# Side-chain replacements in a minibinder for acyl carrier protein

The target was acyl carrier protein from Pseudomonadota.

Target sequence: MSESTLETIREIMIDVFDLDDDFELTADTSADDIDEWDSLSHIRLVVAVERQFGIKFKNSEIEGLKNVGELVSVIDGKLG

Starting binder sequence: NNSYLKFVSPKNSEEFIKELSKIRDKYRELRAKGEFGLKELYEFVLEVDRVVEKYVGKEKQNEVAREIFEEIMQ

A model of the two together, with the target as the first chain:
């Protein structure tokens, strides 16, 4: 798991979800942990990540993400 | 009502509203027809983000888009 990818995701999530700058993000963080993370904001997160990393997610990847760790793993797989 | 206009210069406000209105009308039409799934939501988000980037820039793109979505998707 890339720590720089995780930190970039944290910055994006803070911006997309309008979270506090000191929000603690871990690989286990999921939509259940963040009230602002709903169907619309999930897609907004996906689009922001695609834009940041220059990648595209498959529909199955968008629908199947369980937590931030999986998001990072999918991103790293596409970059690498 | 159009709180996001504070992020755009007065000279560009009319065109910004016009472009957003086209996206809003498309979204509402698809939703009314029952044709609004994941693909349509994804494309809708991309269209709004593109228009916001064009008129506002990247720095505040997510903040401005959030306010637009809150207004349009009620």
């Amino acid at each position: 798991m890339s720590e720089s990818t995780l930190e970039t995701i944290r910055e994006i999530m803070i911006d997309v979800f309008d979270l506090d700058d000191d929000f603690e993000l871990t690989a286990d963080t999921s939509a259940d942990d963040i009230d602002e993370w709903d169907s619309l904001s999930h897609i907004r997160l996906v689009v922001a990540v695609e834009r940041q990393f220059g990648i595209k997610f498959k529909n199955s990847e968008i629908e199947g993400l369980k937590n931030v760790g999986e998001l990072v793993s999918v991103i790293d797989g596409k970059l690498g | 009502n159009n709180s996001y206009l504070k992020f755009v210069s007065p000279k560009n406000s009319e065109e910004f509203i016009k472009e957003l209105s086209k996206i809003r009308d498309k979204y509402r039409e698809l939703r009314a027809k029952g044709e609004f799934g994941l693909k349509e939501l994804y494309e809708f988000v991309l269209e709004v983000d593109r228009v916001v980037e064009k008129y506002v820039g990247k720095e505040k793109q997510n903040e401005v888009a959030r306010e637009i979505f809150e207004e349009i998707m009620q």

All structures and outcomes were computed rather than measured, with each change judged by how a structure predictor scored the interface.

## 1. Binder position 41

Phenylalanine in place of Leu41 ranked lower than the starting design. The ring touched target Leu40 and Ile43 from helix 3, as leucine had, but binder Gln61, Asn62 and Arg66 each lost a hydrogen bond. Its rigid bulk may have disturbed the seating of helix 4.

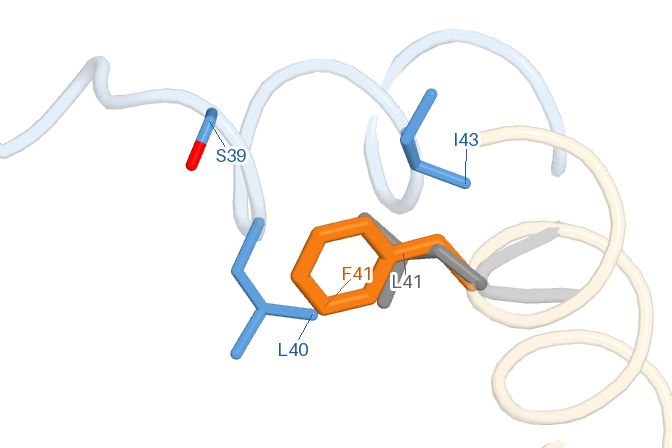
Binder Leu41 (gray) and its phenylalanine replacement (orange), with target Ser39, Leu40 and Ile43 (blue). Only one of the repeated predictions is pictured each time, with dashes for its possible hydrogen bonds; the text goes by what most predictions agree on, which may be fewer bonds.

## 2. Binder position 45

Threonine in place of Val45 brought a large predicted loss. This helix 3 valine had rested against target Ile43, Arg44 and Val47, and the mutant could not be placed reliably. Threonine has nearly the same shape, so the likely cost was a hydroxyl in greasy surroundings.

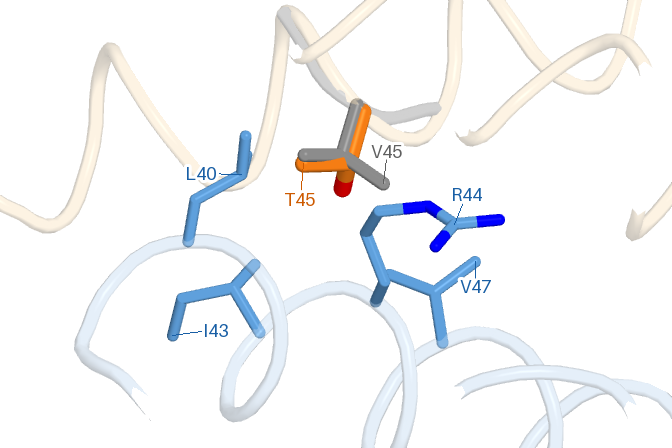
Threonine in place of Val45, overlaid on the earlier pose beside target Ile43, Arg44 and Val47.

## 3. Binder position 38

Glutamine in place of Leu38, on helix 3, left the ranking about level and was not kept. It retained leucine's contact with target Ile43 but gave up Asn59 and Glu63, suggesting that those two contacts were dispensable here.

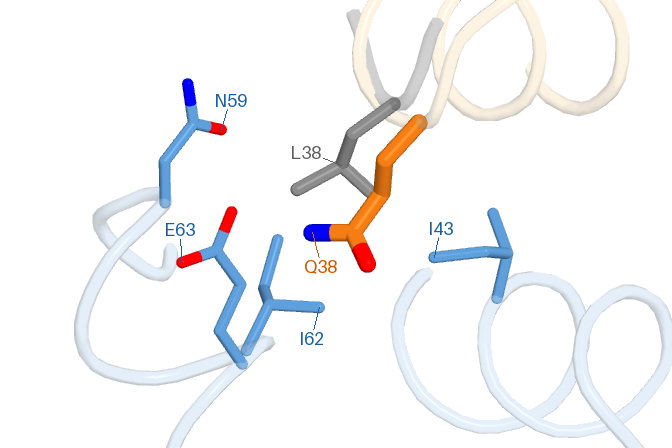
Glutamine in place of Leu38, with target Ile43, Asn59 and Glu63.

## 4. Binder position 42

With glycine in place of Tyr42, the modelled interaction became far weaker. Tyrosine had covered target Ile43 and Val47 and hydrogen-bonded to Glu50, whereas glycine only grazed the two hydrophobic residues. Losing the ring probably left that patch uncovered, and glycine may also have loosened helix 3.

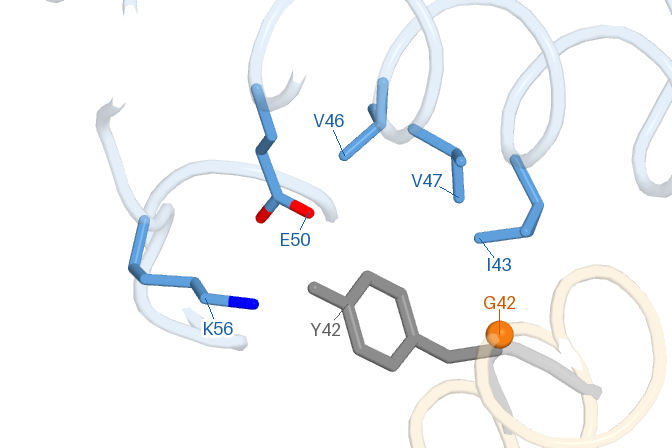
Glycine in place of Tyr42, with target Ile43, Val47 and Glu50.

## 5. Binder position 62

Tryptophan in place of Asn62, on helix 4, made little difference to the ranking and was set aside. The indole lay against target Asp15, Val16 and Arg44, without the old hydrogen bonds to Asp15, Arg44 and Arg51. Added packing may have offset the lost polar contacts.

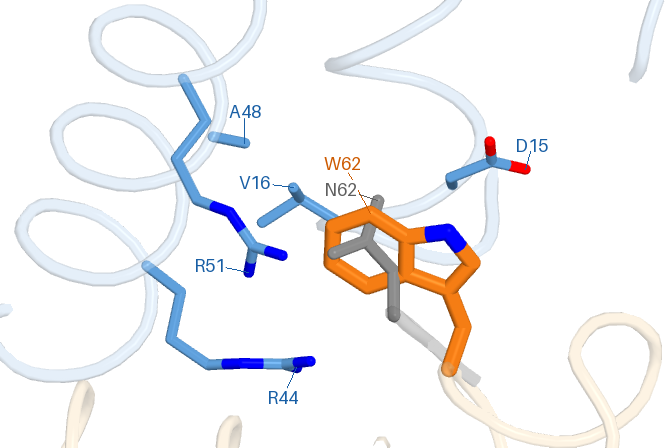
Tryptophan in place of Asn62, with target Asp15, Val16, Arg44 and Arg51.

## 6. Binder position 45

The calculation disfavored phenylalanine in place of Val45. The ring kept valine's partners and also reached target Leu40, while the hydrogen bonds of binder Asn62 rearranged. Hydrophobicity alone was apparently insufficient at a site that seemed to suit a compact side chain.

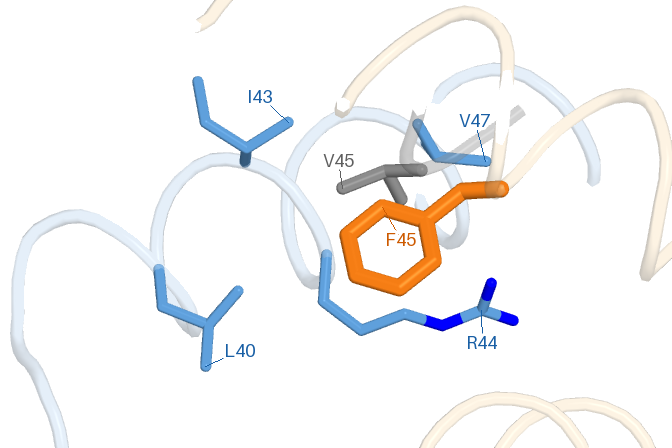
Phenylalanine in place of Val45, with target Leu40, Ile43, Arg44 and Val47.

## 7. Binder position 66

Threonine in place of Arg66 roughly tied with the working design, which stayed unchanged. From helix 4, arginine had formed a salt bridge with target Asp18 and hydrogen bonds to the backbone of Asp15 and Val16. Threonine instead hydrogen-bonded to target Arg44 and removed a positive charge beside it, which perhaps balanced the losses.

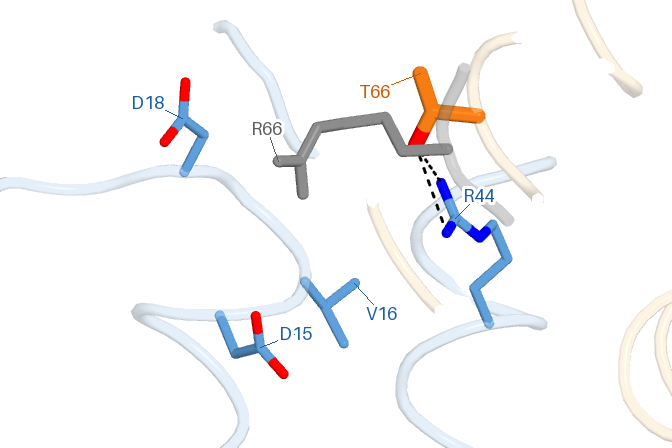
Threonine in place of Arg66, with target Asp15, Val16, Asp18 and Arg44.

## 8. Binder position 41

Proline in place of Leu41 ranked far lower. It still met target Ile43 but no longer Leu40, and binder Val45 parted from target Val47. Proline cannot donate a backbone hydrogen bond, so it probably distorted helix 3.

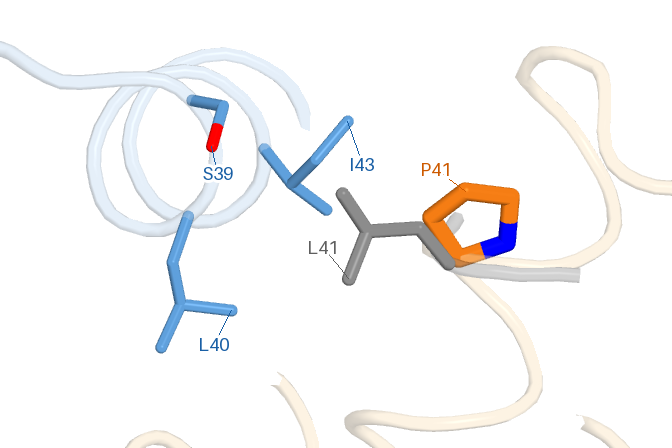
Proline in place of Leu41, with target Leu40 and Ile43.

## 9. Binder position 41

Methionine in place of Leu41 gave a predicted gain, and this mutant became the working design. It kept target Leu40 and Ile43 and added Ser39. Binder Asp49 gained a salt bridge to target Arg44, although binder Val45 lost some packing. A flexible, unbranched chain may have followed this surface better than leucine or phenylalanine could.

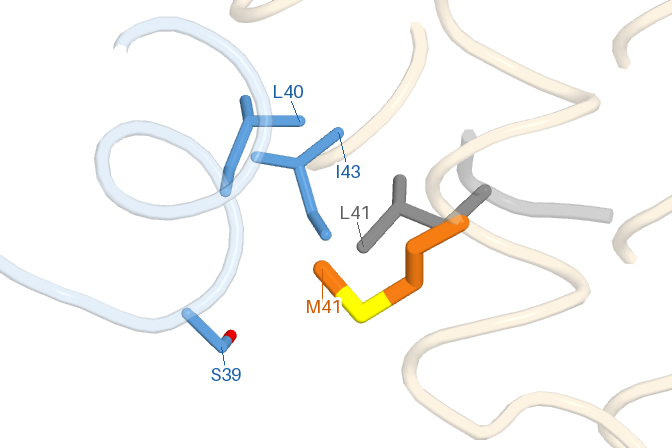
Methionine in place of Leu41, with target Ser39, Leu40 and Ile43.

## 10. Binder position 61

Leucine in place of Gln61, on helix 4, ranked higher and was carried forward with Met41. A backbone hydrogen bond to target Arg44 gave way to a glancing touch. Binder Val45 regained target Arg44 and Val47, while binder Met41 lost target Leu40 and the newly gained salt bridge disappeared. These mixed changes offered no clear explanation.

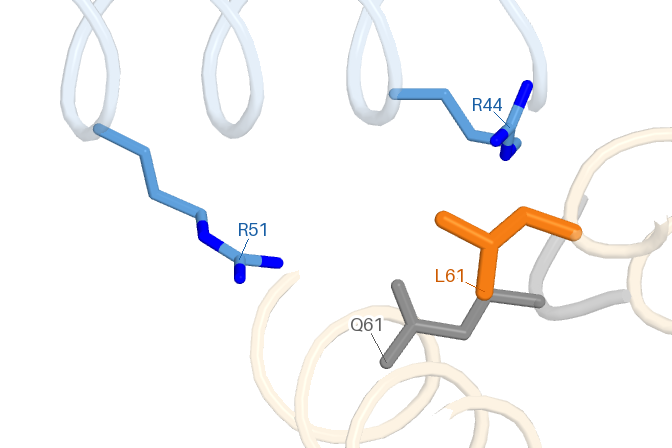
Leucine in place of Gln61, with target Arg44 and Arg51.

## 11. Binder position 45

Glutamate in place of Val45 was far inferior by the score. Valine had nestled among target Ile43, Arg44 and Val47, but no dependable arrangement emerged for the mutant. Burying a carboxylate there presumably cost more than the nearby arginine could repay.

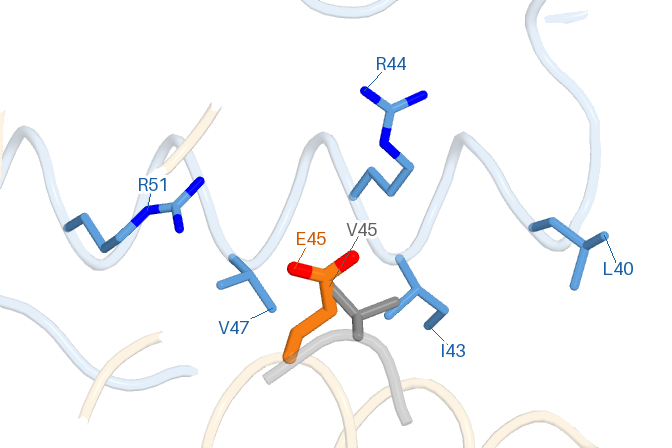
Glutamate in place of Val45, with target Ile43, Arg44 and Val47.

## 12. Binder position 38

Methionine in place of Leu38 was essentially neutral and was not adopted. Leucine by then touched target Asn59, Ile62 and Glu63, and methionine kept the latter two. One pliable nonpolar chain seemed able to stand in for another.

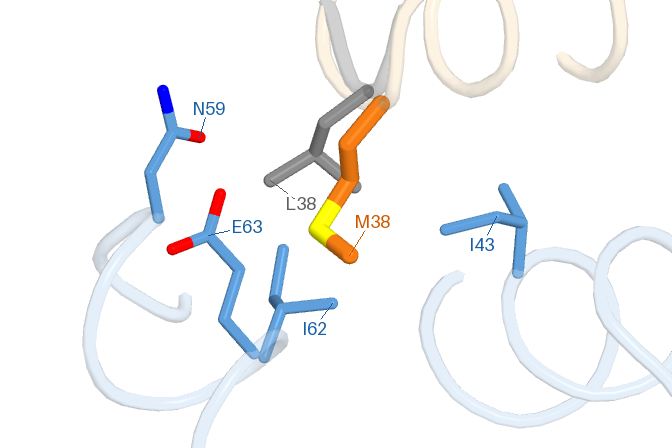
Methionine in place of Leu38, with target Asn59, Ile62 and Glu63.

## 13. Binder position 38

Phenylalanine in place of Leu38 weakened the modelled interaction. The ring exchanged target Glu63 for Ile43, and binder Val45 came away from target Arg44 and Val47. Accommodating an aromatic group may have compromised packing farther along the helix.

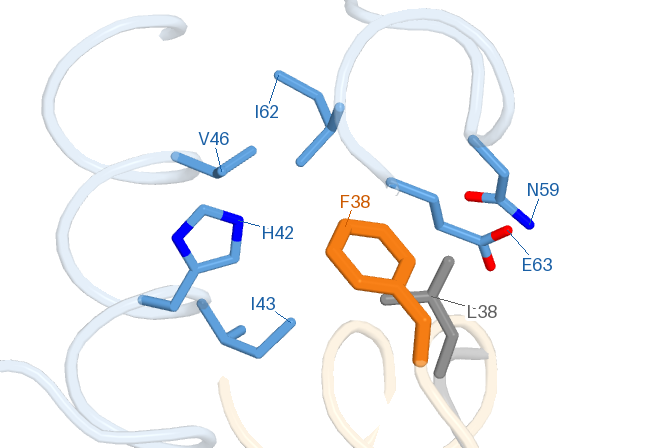
Phenylalanine in place of Leu38, with target Ile43, Asn59, Ile62 and Glu63.

## 14. Binder position 38

A predicted loss followed from lysine in place of Leu38. Lysine left target Asn59, Ile62 and Glu63 and only brushed Ile43, and the binder shifted on the target. Since neutral glutamine had been tolerated earlier, the charge was a plausible cause.

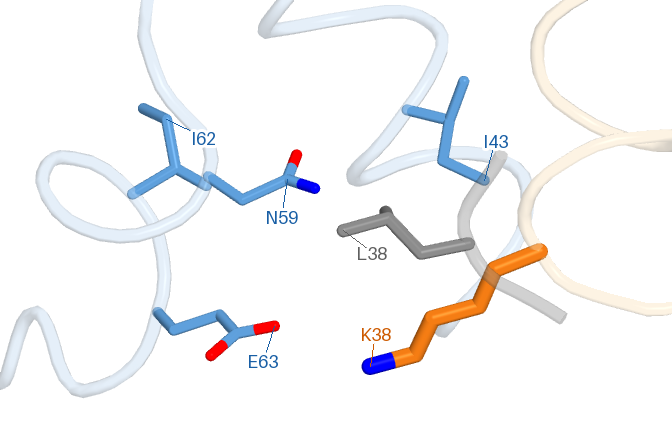
Lysine in place of Leu38, with target Ile43, Asn59, Ile62 and Glu63.

## 15. Binder position 62

Aspartate in place of Asn62 ranked lower. It made a salt bridge with target Arg44 but lost the contact with Val16 and the hydrogen bonds to Asp18 and the Asp15 backbone. Tryptophan had shed hydrogen bonds without penalty, so repulsion from those target aspartates seemed the likelier reason.

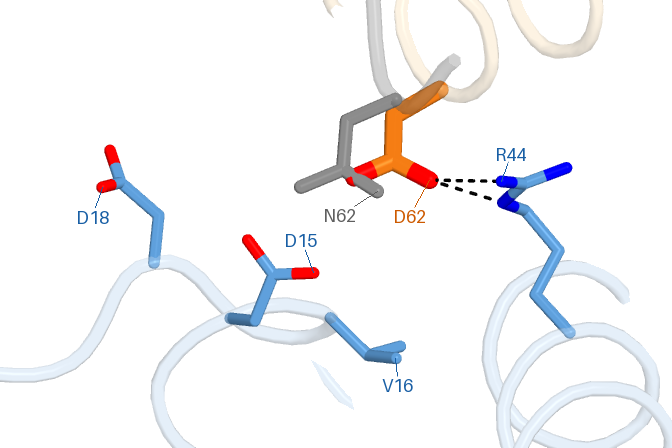
Aspartate in place of Asn62, with target Asp15, Val16, Asp18 and Arg44.

## 16. Binder position 44

The calculation favored histidine in place of Phe44, which joined Met41 and Leu61 in the working design. Phenylalanine had leaned on target Leu40 from helix 3, whereas histidine made no persistent target contact. The benefit may have been indirect: among other shifts, binder Tyr42 reached target Ile62 and binder Leu61 settled against target Arg51.

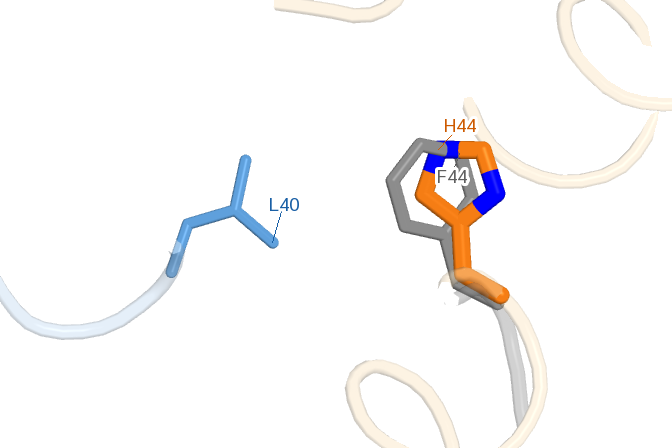
Histidine in place of Phe44, with target Leu40.

## 17. Binder position 38

Tyrosine in place of Leu38 was inferior by the score. Of leucine's target partners, then Ile43, Asn59 and Glu63, only Ile43 remained, and binder Tyr42 lost target Ile62. As with phenylalanine, the ring probably fitted this site poorly.

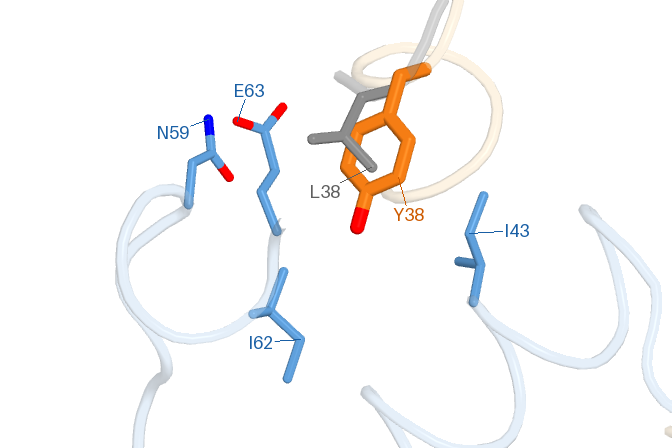
Tyrosine in place of Leu38, with target Ile43, Asn59, Ile62 and Glu63.

## 18. Binder position 69

Methionine in place of Phe69, on helix 4, produced a predicted loss. Both side chains lay against target Leu40 and Arg44, so the contacts alone did not explain it. A flat ring may have covered them more fully.

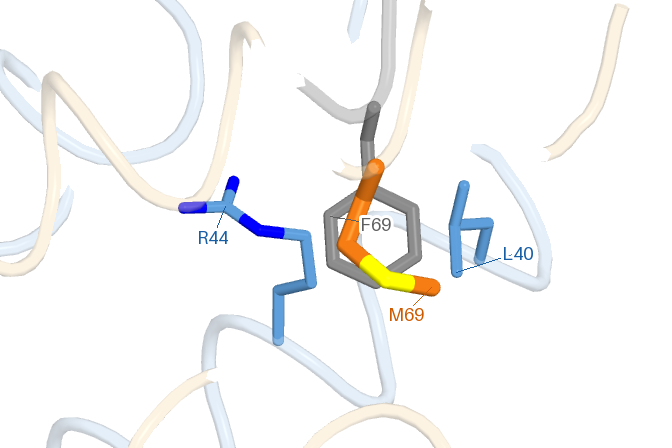
Methionine in place of Phe69, with target Leu40 and Arg44.

## The final design and what this target wants

The best design was the mutant from trial 16, carrying Met41, His44 and Leu61. It ranked far higher than the start, and its interface was predicted with confidence.

Final binder sequence: NNSYLKFVSPKNSEEFIKELSKIRDKYRELRAKGEFGLKEMYEHVLEVDRVVEKYVGKEKLNEVAREIFEEIMQ

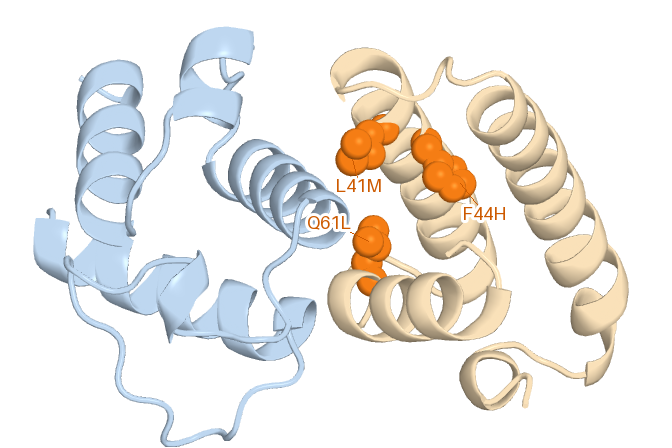
The final complex, with the target pale blue, the binder pale orange and the changed side chains of Met41, His44 and Leu61 as orange spheres.

The predictions favored a nonpolar face on binder helix 3, laid over target Leu40, Ile43 and Val47. Binder position 45 did best with compact, hydrophobic valine, and position 42 with tyrosine, which combined packing with a hydrogen bond to target Glu50. Flexible methionine was preferred at 41 and, on helix 4, phenylalanine at 69. Leucine at 61 and histidine at 44 were also favored, for less certain reasons.

The surrounding binder positions allowed more freedom: 38 accepted uncharged, nonaromatic chains, 62 took asparagine or tryptophan, and 66 took arginine or threonine. Binder Leu46 met target Val47 and binder Asp49 paired with target Arg51, but neither was varied.

The calculation argued most strongly against polarity or charge at binder position 45, glycine at 42 and proline at 41. It also disfavored aromatic rings at 38, 41 and 45, lysine at 38, and a negative charge at 62 beside target Asp15 and Asp18.